Interviewer: What surface does this nanobody cover on its target, a peptidase from Sphingomonas?

The target sequence is: MAIRISRYVLNGIKSLSADAAPREACGLLFGEGATIADFSVTQNVAANPHRHFEIDPAALFAALRAERRGGPRIQGYWHSHPSGDAQPSITDGAMAAPDGKLWAIVAAGEVLCWRAGGEGLHGRFMPVAFVEADEPSV

The starting nanobody is: EVQLVESGGGLVQAGESLRLSCAASGSISRFLIVGWYRQPPGKQREGVAAITGKGSLIYAESVKGRFAISKANAKNTVYLQMNSLRPEDTAVYYCKVQLNLDLYWGQGTQVTVSS

Computed backbone of the complex, before any changes:
Amino acid sequence: MAIRISRYVLNGIKSLSADAAPREACGLLFGEGATIADFSVTQNVAANPHRHFEIDPAALFAALRAERRGGPRIQGYWHSHPSGDAQPSITDGAMAAPDGKLWAIVAAGEVLCWRAGGEGLHGRFMPVAFVEADEPSV
Amino acid sequence: EVQLVESGGGLVQAGESLRLSCAASGSISRFLIVGWYRQPPGKQREGVAAITGKGSLIYAESVKGRFAISKANAKNTVYLQMNSLRPEDTAVYYCKVQLNLDLYWGQGTQVTVSS
């Protein structure tokens, strides 16, 4: 089943990725069902943000609290690879929970998506196709 | 805490223009991203336009070429110039900012476009 990602989200995470280069940018993806309609940017708190990302735990906890109170639903995460390789790294695989969340990786002006689970690249990531949308369908 | 107050909404006819303003209680030069969202009647809130902290502009495809987002840091104000308005642009328009970890929303301003 294809994921639908609004062009607003794609353009936003690409712009934030370019702004942060050569550091990795990161943040959250929000939506309903198979649709990604919004994003946030979070501070990358990794010790070496040129090579790695770590979402600020305070931002993640705040987003989880908002979701539990009926706010935006977290569908996944995004981060950038200034190197130009849109595949998840070994470090990404070690950090990712096999929780079914979407991982969008921005590299070289492209976005590729992966679903975190128990198989695939680094034993964690299966590629996921997506389609661009002007607005969330439905 | 940042307070946001939108203004400039109203009732207009299709093809006319409106300019929305969002006044912030704090310095907007420190925001990671500032933008406008809208909620059409009976629909979910959707992103319209945003400015990143480095000044890059982001637009929804449905408003490209008709709407322009800008900001005046000295006035702590974000603007949305809305030209060639259509009945489909009818919605409550919200200003949203991200400052570090926190997201702040305004109360919204109604824009109604009649044919």

Designer: It covers a helix running from about Y8 to D19, a strand from D38 to V41, and a patch around D56. CDR2 lies against the helix, while CDR1 and CDR3 meet the strand. Numbering is sequential along each chain, with no antibody scheme. Every structure and effect here is predicted, and none is measured.

Interviewer: Take S to N at position 56, in CDR2. Is predicted binding better, worse or the same?

Designer: Worse. The serine hydrogen-bonds to target D19, and the mutant has no reliable pose. Asparagine can donate hydrogen bonds too, but may be too long here.

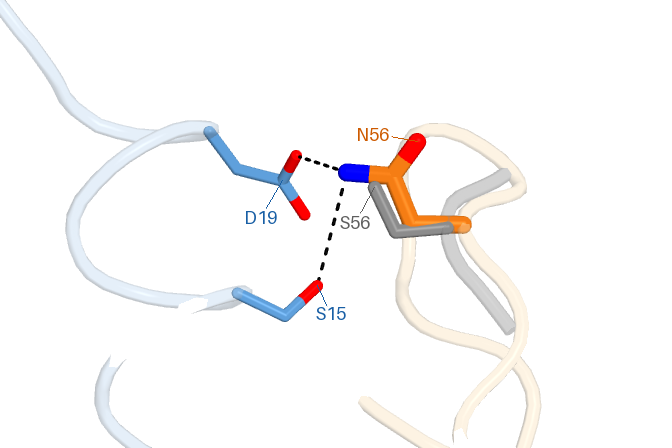
S to N at position 56 near target S15 and D19, with the old side chain gray, the new one orange and the target blue. Here and below, any dashes link polar atoms that lie close in one sampled model; only those that persist from model to model count as bonds in the text.

Interviewer: Would V to I at position 34, in CDR1, beat the parent sequence?

Designer: Most likely, yes, so it carries forward. Neither residue keeps steady contact with the target. Elsewhere, binder Q44 gains target E32 and binder L101 loses target A59, which doesn't clearly explain the gain.

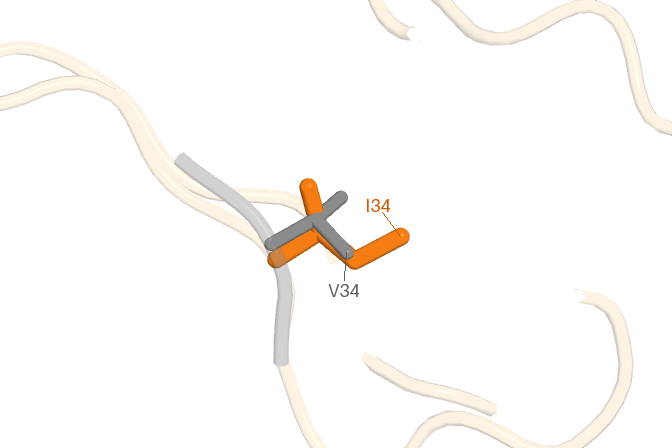
V to I at position 34, with no target residue close enough to show.

Interviewer: How do you classify the predicted effect on binding of G to F at position 53, in CDR2?

Designer: Sharply decreased. The glycine just grazes target D19, and with phenylalanine no dependable pose emerges. The loop may lack room for a ring, or need glycine's flexibility.

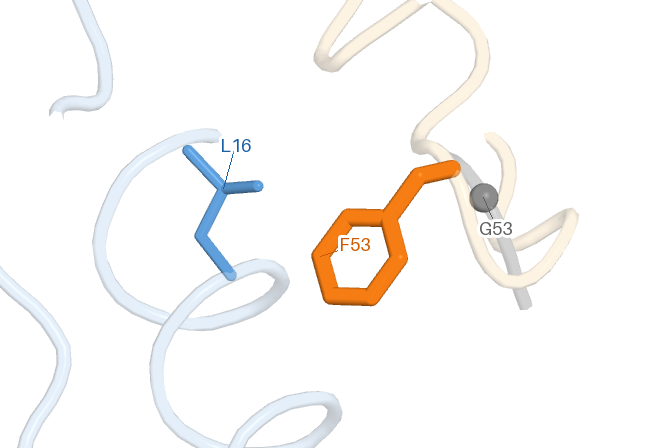
G to F at position 53, near target L16.

Interviewer: Is L to F at position 101, in CDR3, better, worse or the same?

Designer: About the same in predicted binding, so the parent sequence stays. Leucine rests against target D56, while phenylalanine finds no lasting partner, and binder Q44 loses target E32. Those contacts apparently contribute little.

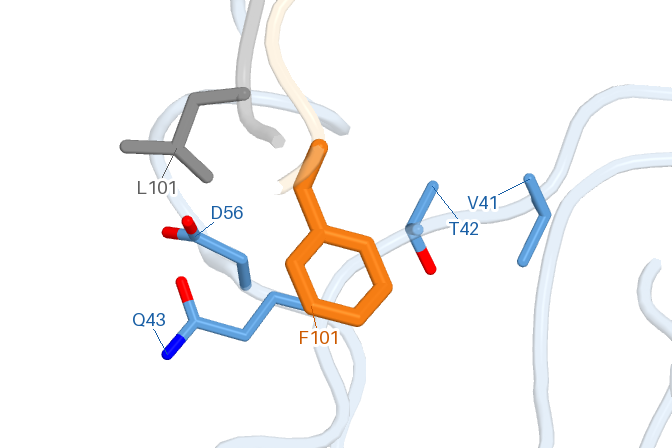
L to F at position 101, near target V41, T42, Q43 and D56.

Interviewer: Would I to F at position 58, in CDR2, improve on the parent sequence?

Designer: Probably not; it is predicted to fall short. Isoleucine nestles against target Y8, N11, G12 and S15, where the glycine leaves space on the helix. Phenylalanine trades S15 for F39, and contacts shift elsewhere. A flat ring may fit less snugly than a branched chain.

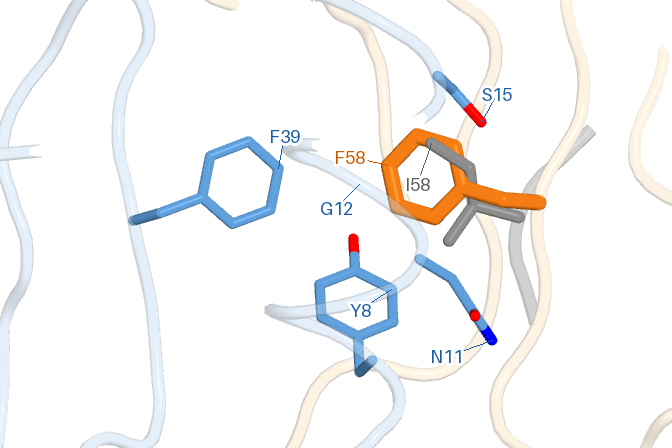
I to F at position 58, with target Y8, N11, G12, S15 and F39.

Interviewer: And G to Y at position 53: is predicted binding increased, decreased or unchanged?

Designer: Decreased. Glycine's light touch on target D19 gives way to an uncertain pose. The drop is smaller than with phenylalanine, but again suggests that a ring doesn't fit.

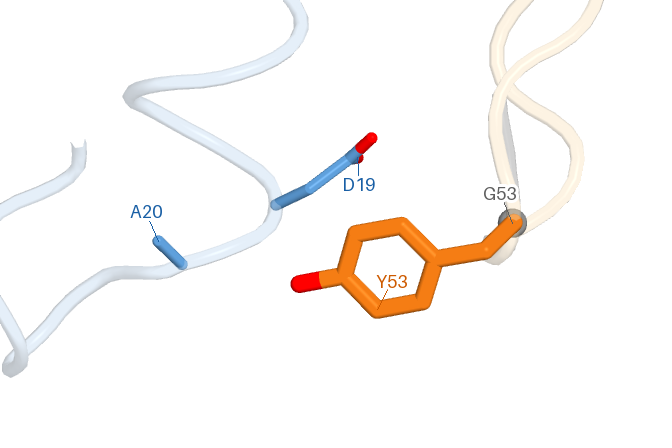
G to Y at position 53, near target D19 and A20.

Interviewer: One mutant combines S to W at position 56 with Y to S at position 59, both in CDR2. Better, worse or the same?

Designer: Much worse, by prediction. In this parent sequence, S56 brushes target S15 and D19, and Y59 brushes target Y8 and N11. The mutant has no trustworthy pose. Tryptophan could crowd the helix and losing tyrosine could loosen the loop, but the effects can't be separated.

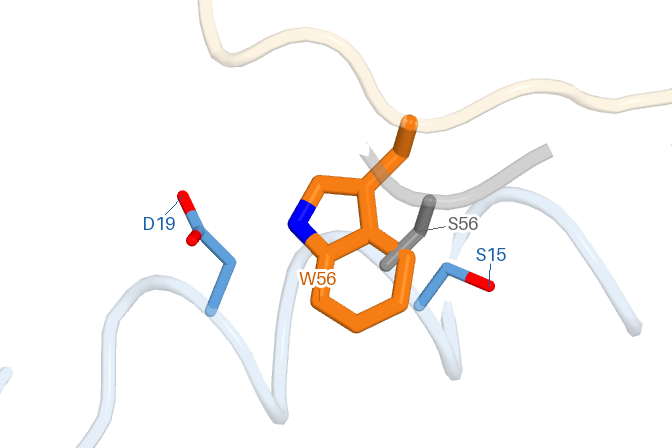
S to W at position 56, near target S15 and D19.

Interviewer: Would Q to N at position 98 with L to I at position 103, both in CDR3, beat the parent sequence?

Designer: Most likely, yes, by a wide predicted margin, and both carry forward. Asparagine keeps the hydrogen bond to the backbone of target V41, though not glutamine's packing there. I103 grazes target S40, where leucine had no steady contact. Binder L32 gains target T42, I33 gains V41, and A49 forms a backbone hydrogen bond with Y8, while Q44 loses E32. The shorter amide may let the binder settle closer, but neither swap can be credited alone.

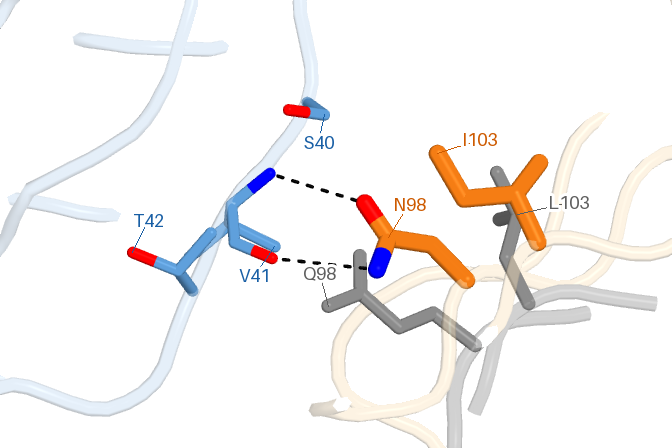
Q to N at position 98 and L to I at position 103, with target S40, V41 and T42.

Interviewer: How would you classify T to V at position 52, in CDR2?

Designer: Predicted binding is greatly decreased. Valine has nearly threonine's shape and still touches target L16, but has no hydroxyl to bond with target D19. Binder S56 loses its bond to D19 too, and new contacts elsewhere don't compensate. The hydroxyl seems to anchor this loop.

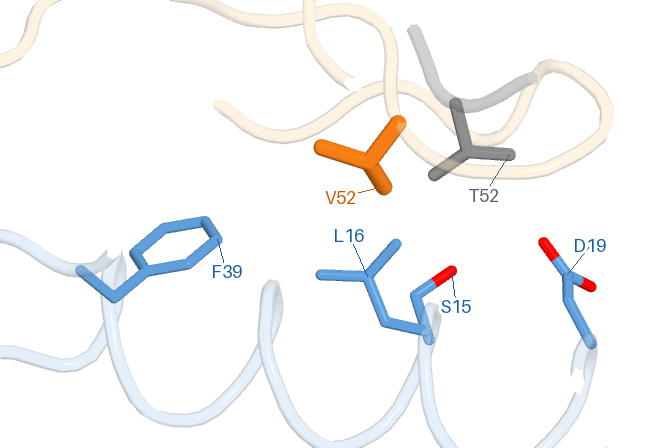
T to V at position 52, with target S15, L16, D19 and F39.

Interviewer: Is Y to P at position 59 better, worse or the same?

Designer: Far worse in the prediction. Tyrosine only skims target Y8 and N11, and proline holds no steady contact. The recent gains at binder L32, I33 and A49 disappear as other contacts form. Proline may distort the backbone beside I58, or the ring may be missed as a support.

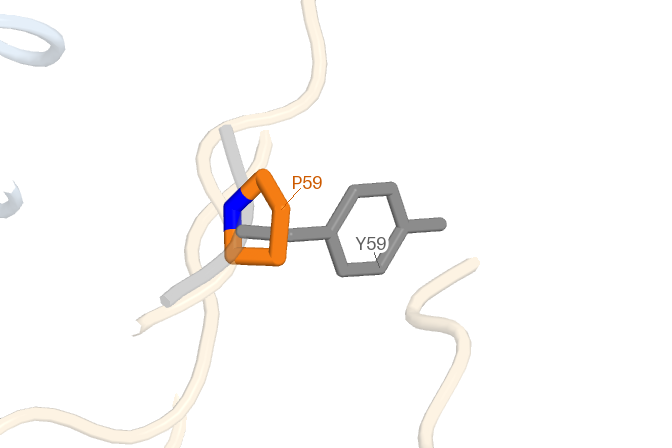
Y to P at position 59, with no target residue near enough to draw.

Interviewer: Would I to H at position 58 with N to R at position 100, in CDR3, come out ahead?

Designer: Probably not; it is predicted to fall far short. In the parent sequence, I58 sits against the helix and N100 hydrogen-bonds to target Q43 and D56. The mutant's pose is unresolved. Either a polar ring on the helix or a long arginine in the small amide's place could be responsible.

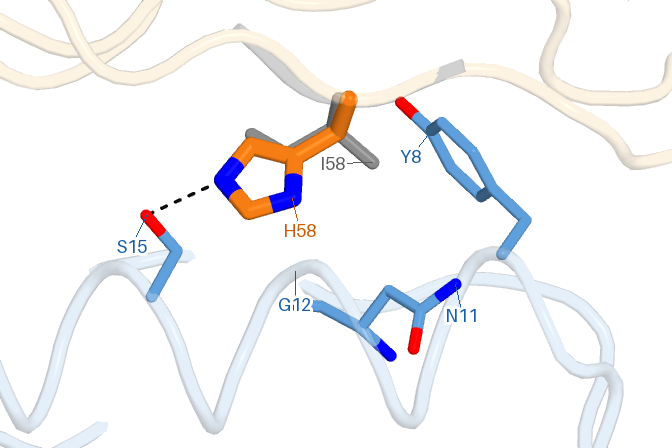
I to H at position 58, with target Y8, N11, G12 and S15.

Interviewer: What is the effect on binding of N to H at position 98 with N to D at position 100?

Designer: A large predicted decrease. The asparagines bond to the backbone of target V41 and Q43, and without them no convincing pose appears. Histidine is bulkier, while aspartate lacks the amide's donor group and brings negative charge near target D56. Either could hurt.

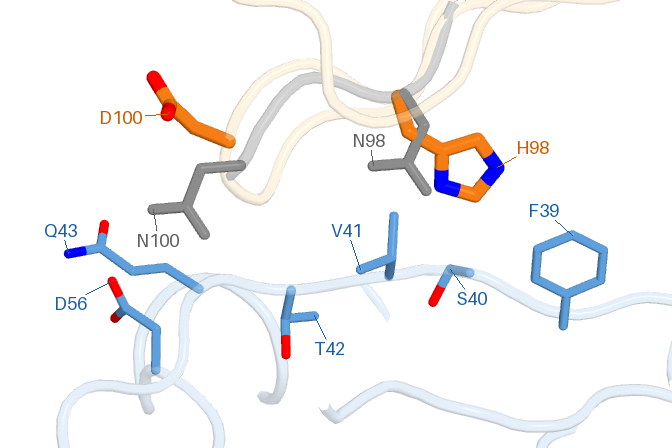
N to H at position 98 and N to D at position 100, overlaid on the parent sequence's pose, with target F39 to Q43 and D56.

Interviewer: Is S to G at position 56 better, worse or the same?

Designer: Worse, as computed. The hydrogen bond to target D19 goes, leaving glycine just within reach of target S15, and contacts rearrange along the strand. Since asparagine also falls short, this position seems to want both small size and a hydroxyl.

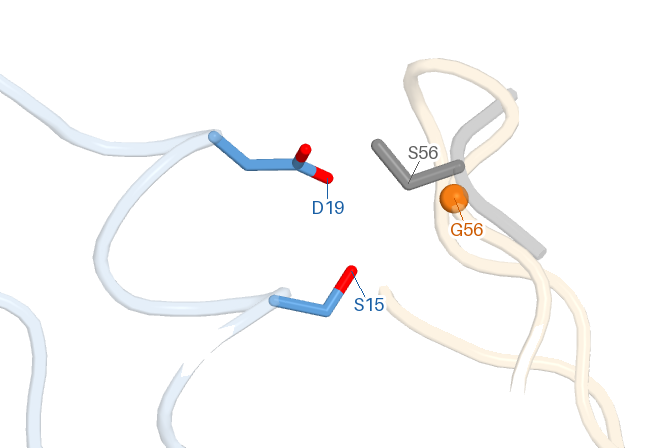
S to G at position 56, near target S15 and D19.

Interviewer: Would R to G at position 30, in CDR1, beat the parent sequence?

Designer: Most likely, yes, and it is kept. Neither residue steadily touches the target, and binder N100 even loses its hydrogen bond to the side chain of target Q43. The contacts don't explain the gain, though glycine might let CDR1 relax.

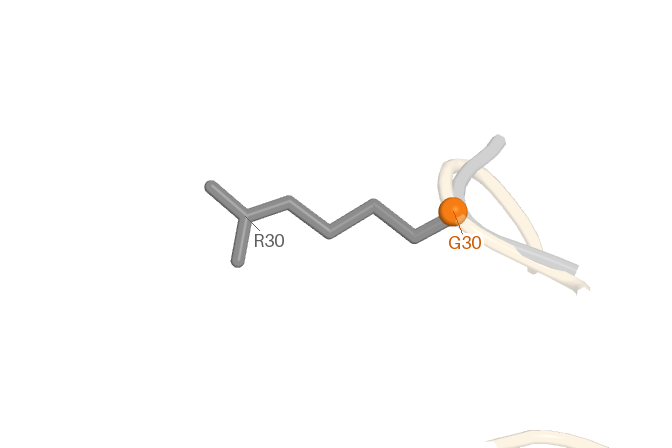
R to G at position 30, with no target residue in range.

Interviewer: How do you classify I to D at position 58?

Designer: Predicted binding is strongly decreased. Isoleucine's fit against target Y8, N11, G12 and S15 gives way to no credible pose. Burying a charge in place of hydrocarbon is probably costly.

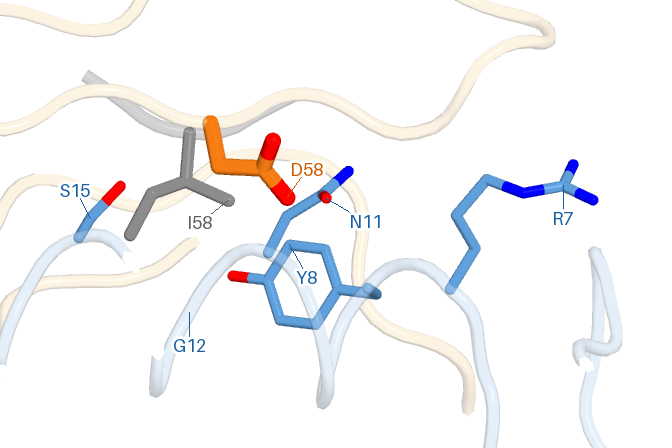
I to D at position 58, overlaid on the parent sequence's pose, with target R7, Y8, N11, G12 and S15.

Interviewer: Is N to V at position 98 with N to Q at position 100 better, worse or the same?

Designer: Much worse, by prediction, with no settled pose. In the parent sequence, N98 lies against target S40 and bonds to the V41 backbone, while N100 bonds to the Q43 backbone and D56. Valine's side chain can't hydrogen-bond and glutamine may overreach, though their shares are unknown.

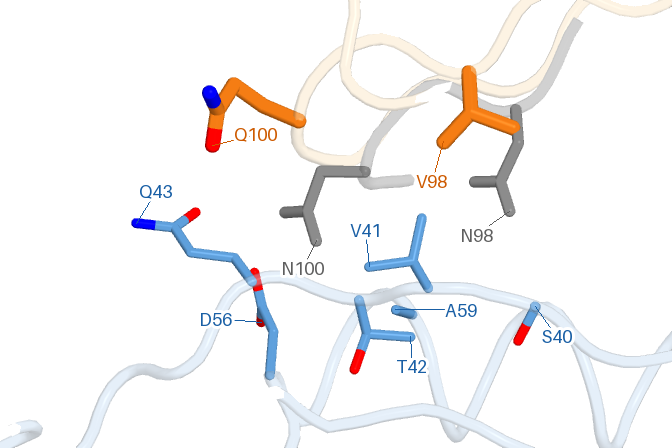
N to V at position 98 and N to Q at position 100, with target S40 to Q43, D56 and A59.

Interviewer: Would I to S at position 58 with L to D at position 101 beat the parent sequence?

Designer: Probably not; it is expected to trail badly. I58 covers the helix and L101 rests on target A58 and A59, whereas the mutant can't be placed with confidence. Serine may leave a gap, and aspartate may be repelled by target D56. The blame can't be divided.

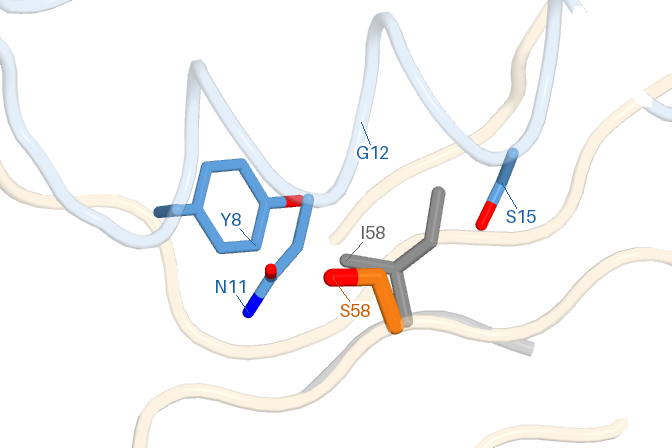
I to S at position 58, overlaid on the parent sequence's pose, with target Y8, N11, G12 and S15.

Interviewer: Which design is best overall?

Designer: The one with R to G at position 30, V to I at position 34, Q to N at position 98 and L to I at position 103. It is predicted to bind far better than the start, with a confidently modelled interface.

Its sequence is: EVQLVESGGGLVQAGESLRLSCAASGSISGFLIIGWYRQPPGKQREGVAAITGKGSLIYAESVKGRFAISKANAKNTVYLQMNSLRPEDTAVYYCKVNLNLDIYWGQGTQVTVSS

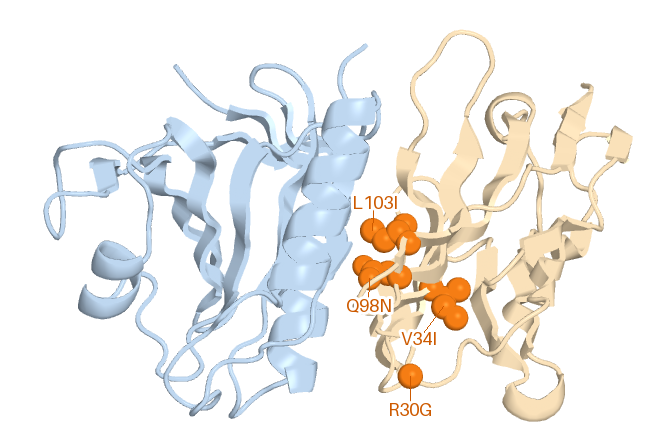
The final complex, with the target pale blue, the binder pale orange and side chains that differ from the start as orange spheres.

Interviewer: What does this target want from a binder?

Designer: Along the helix, the predictions favor a branched hydrophobic residue at binder position 58, over target G12, and small hydroxyl side chains at 52 and 56 for target D19. They also favor keeping G53 and Y59.

Along the strand, binder L32 and I33 cover target F39, V41 and T42, while binder Y37 and K96 hold target D38 by a hydrogen bond and a salt bridge, though no mutant tests these. Short amides at 98 and 100 suit the exposed backbone of V41 and Q43, on evidence from paired swaps only. Away from the contacts, G30 and I34 are preferred.

The predictions argue against rings at 53, proline at 59, aromatic or charged residues at 58, and losing either hydroxyl that meets D19.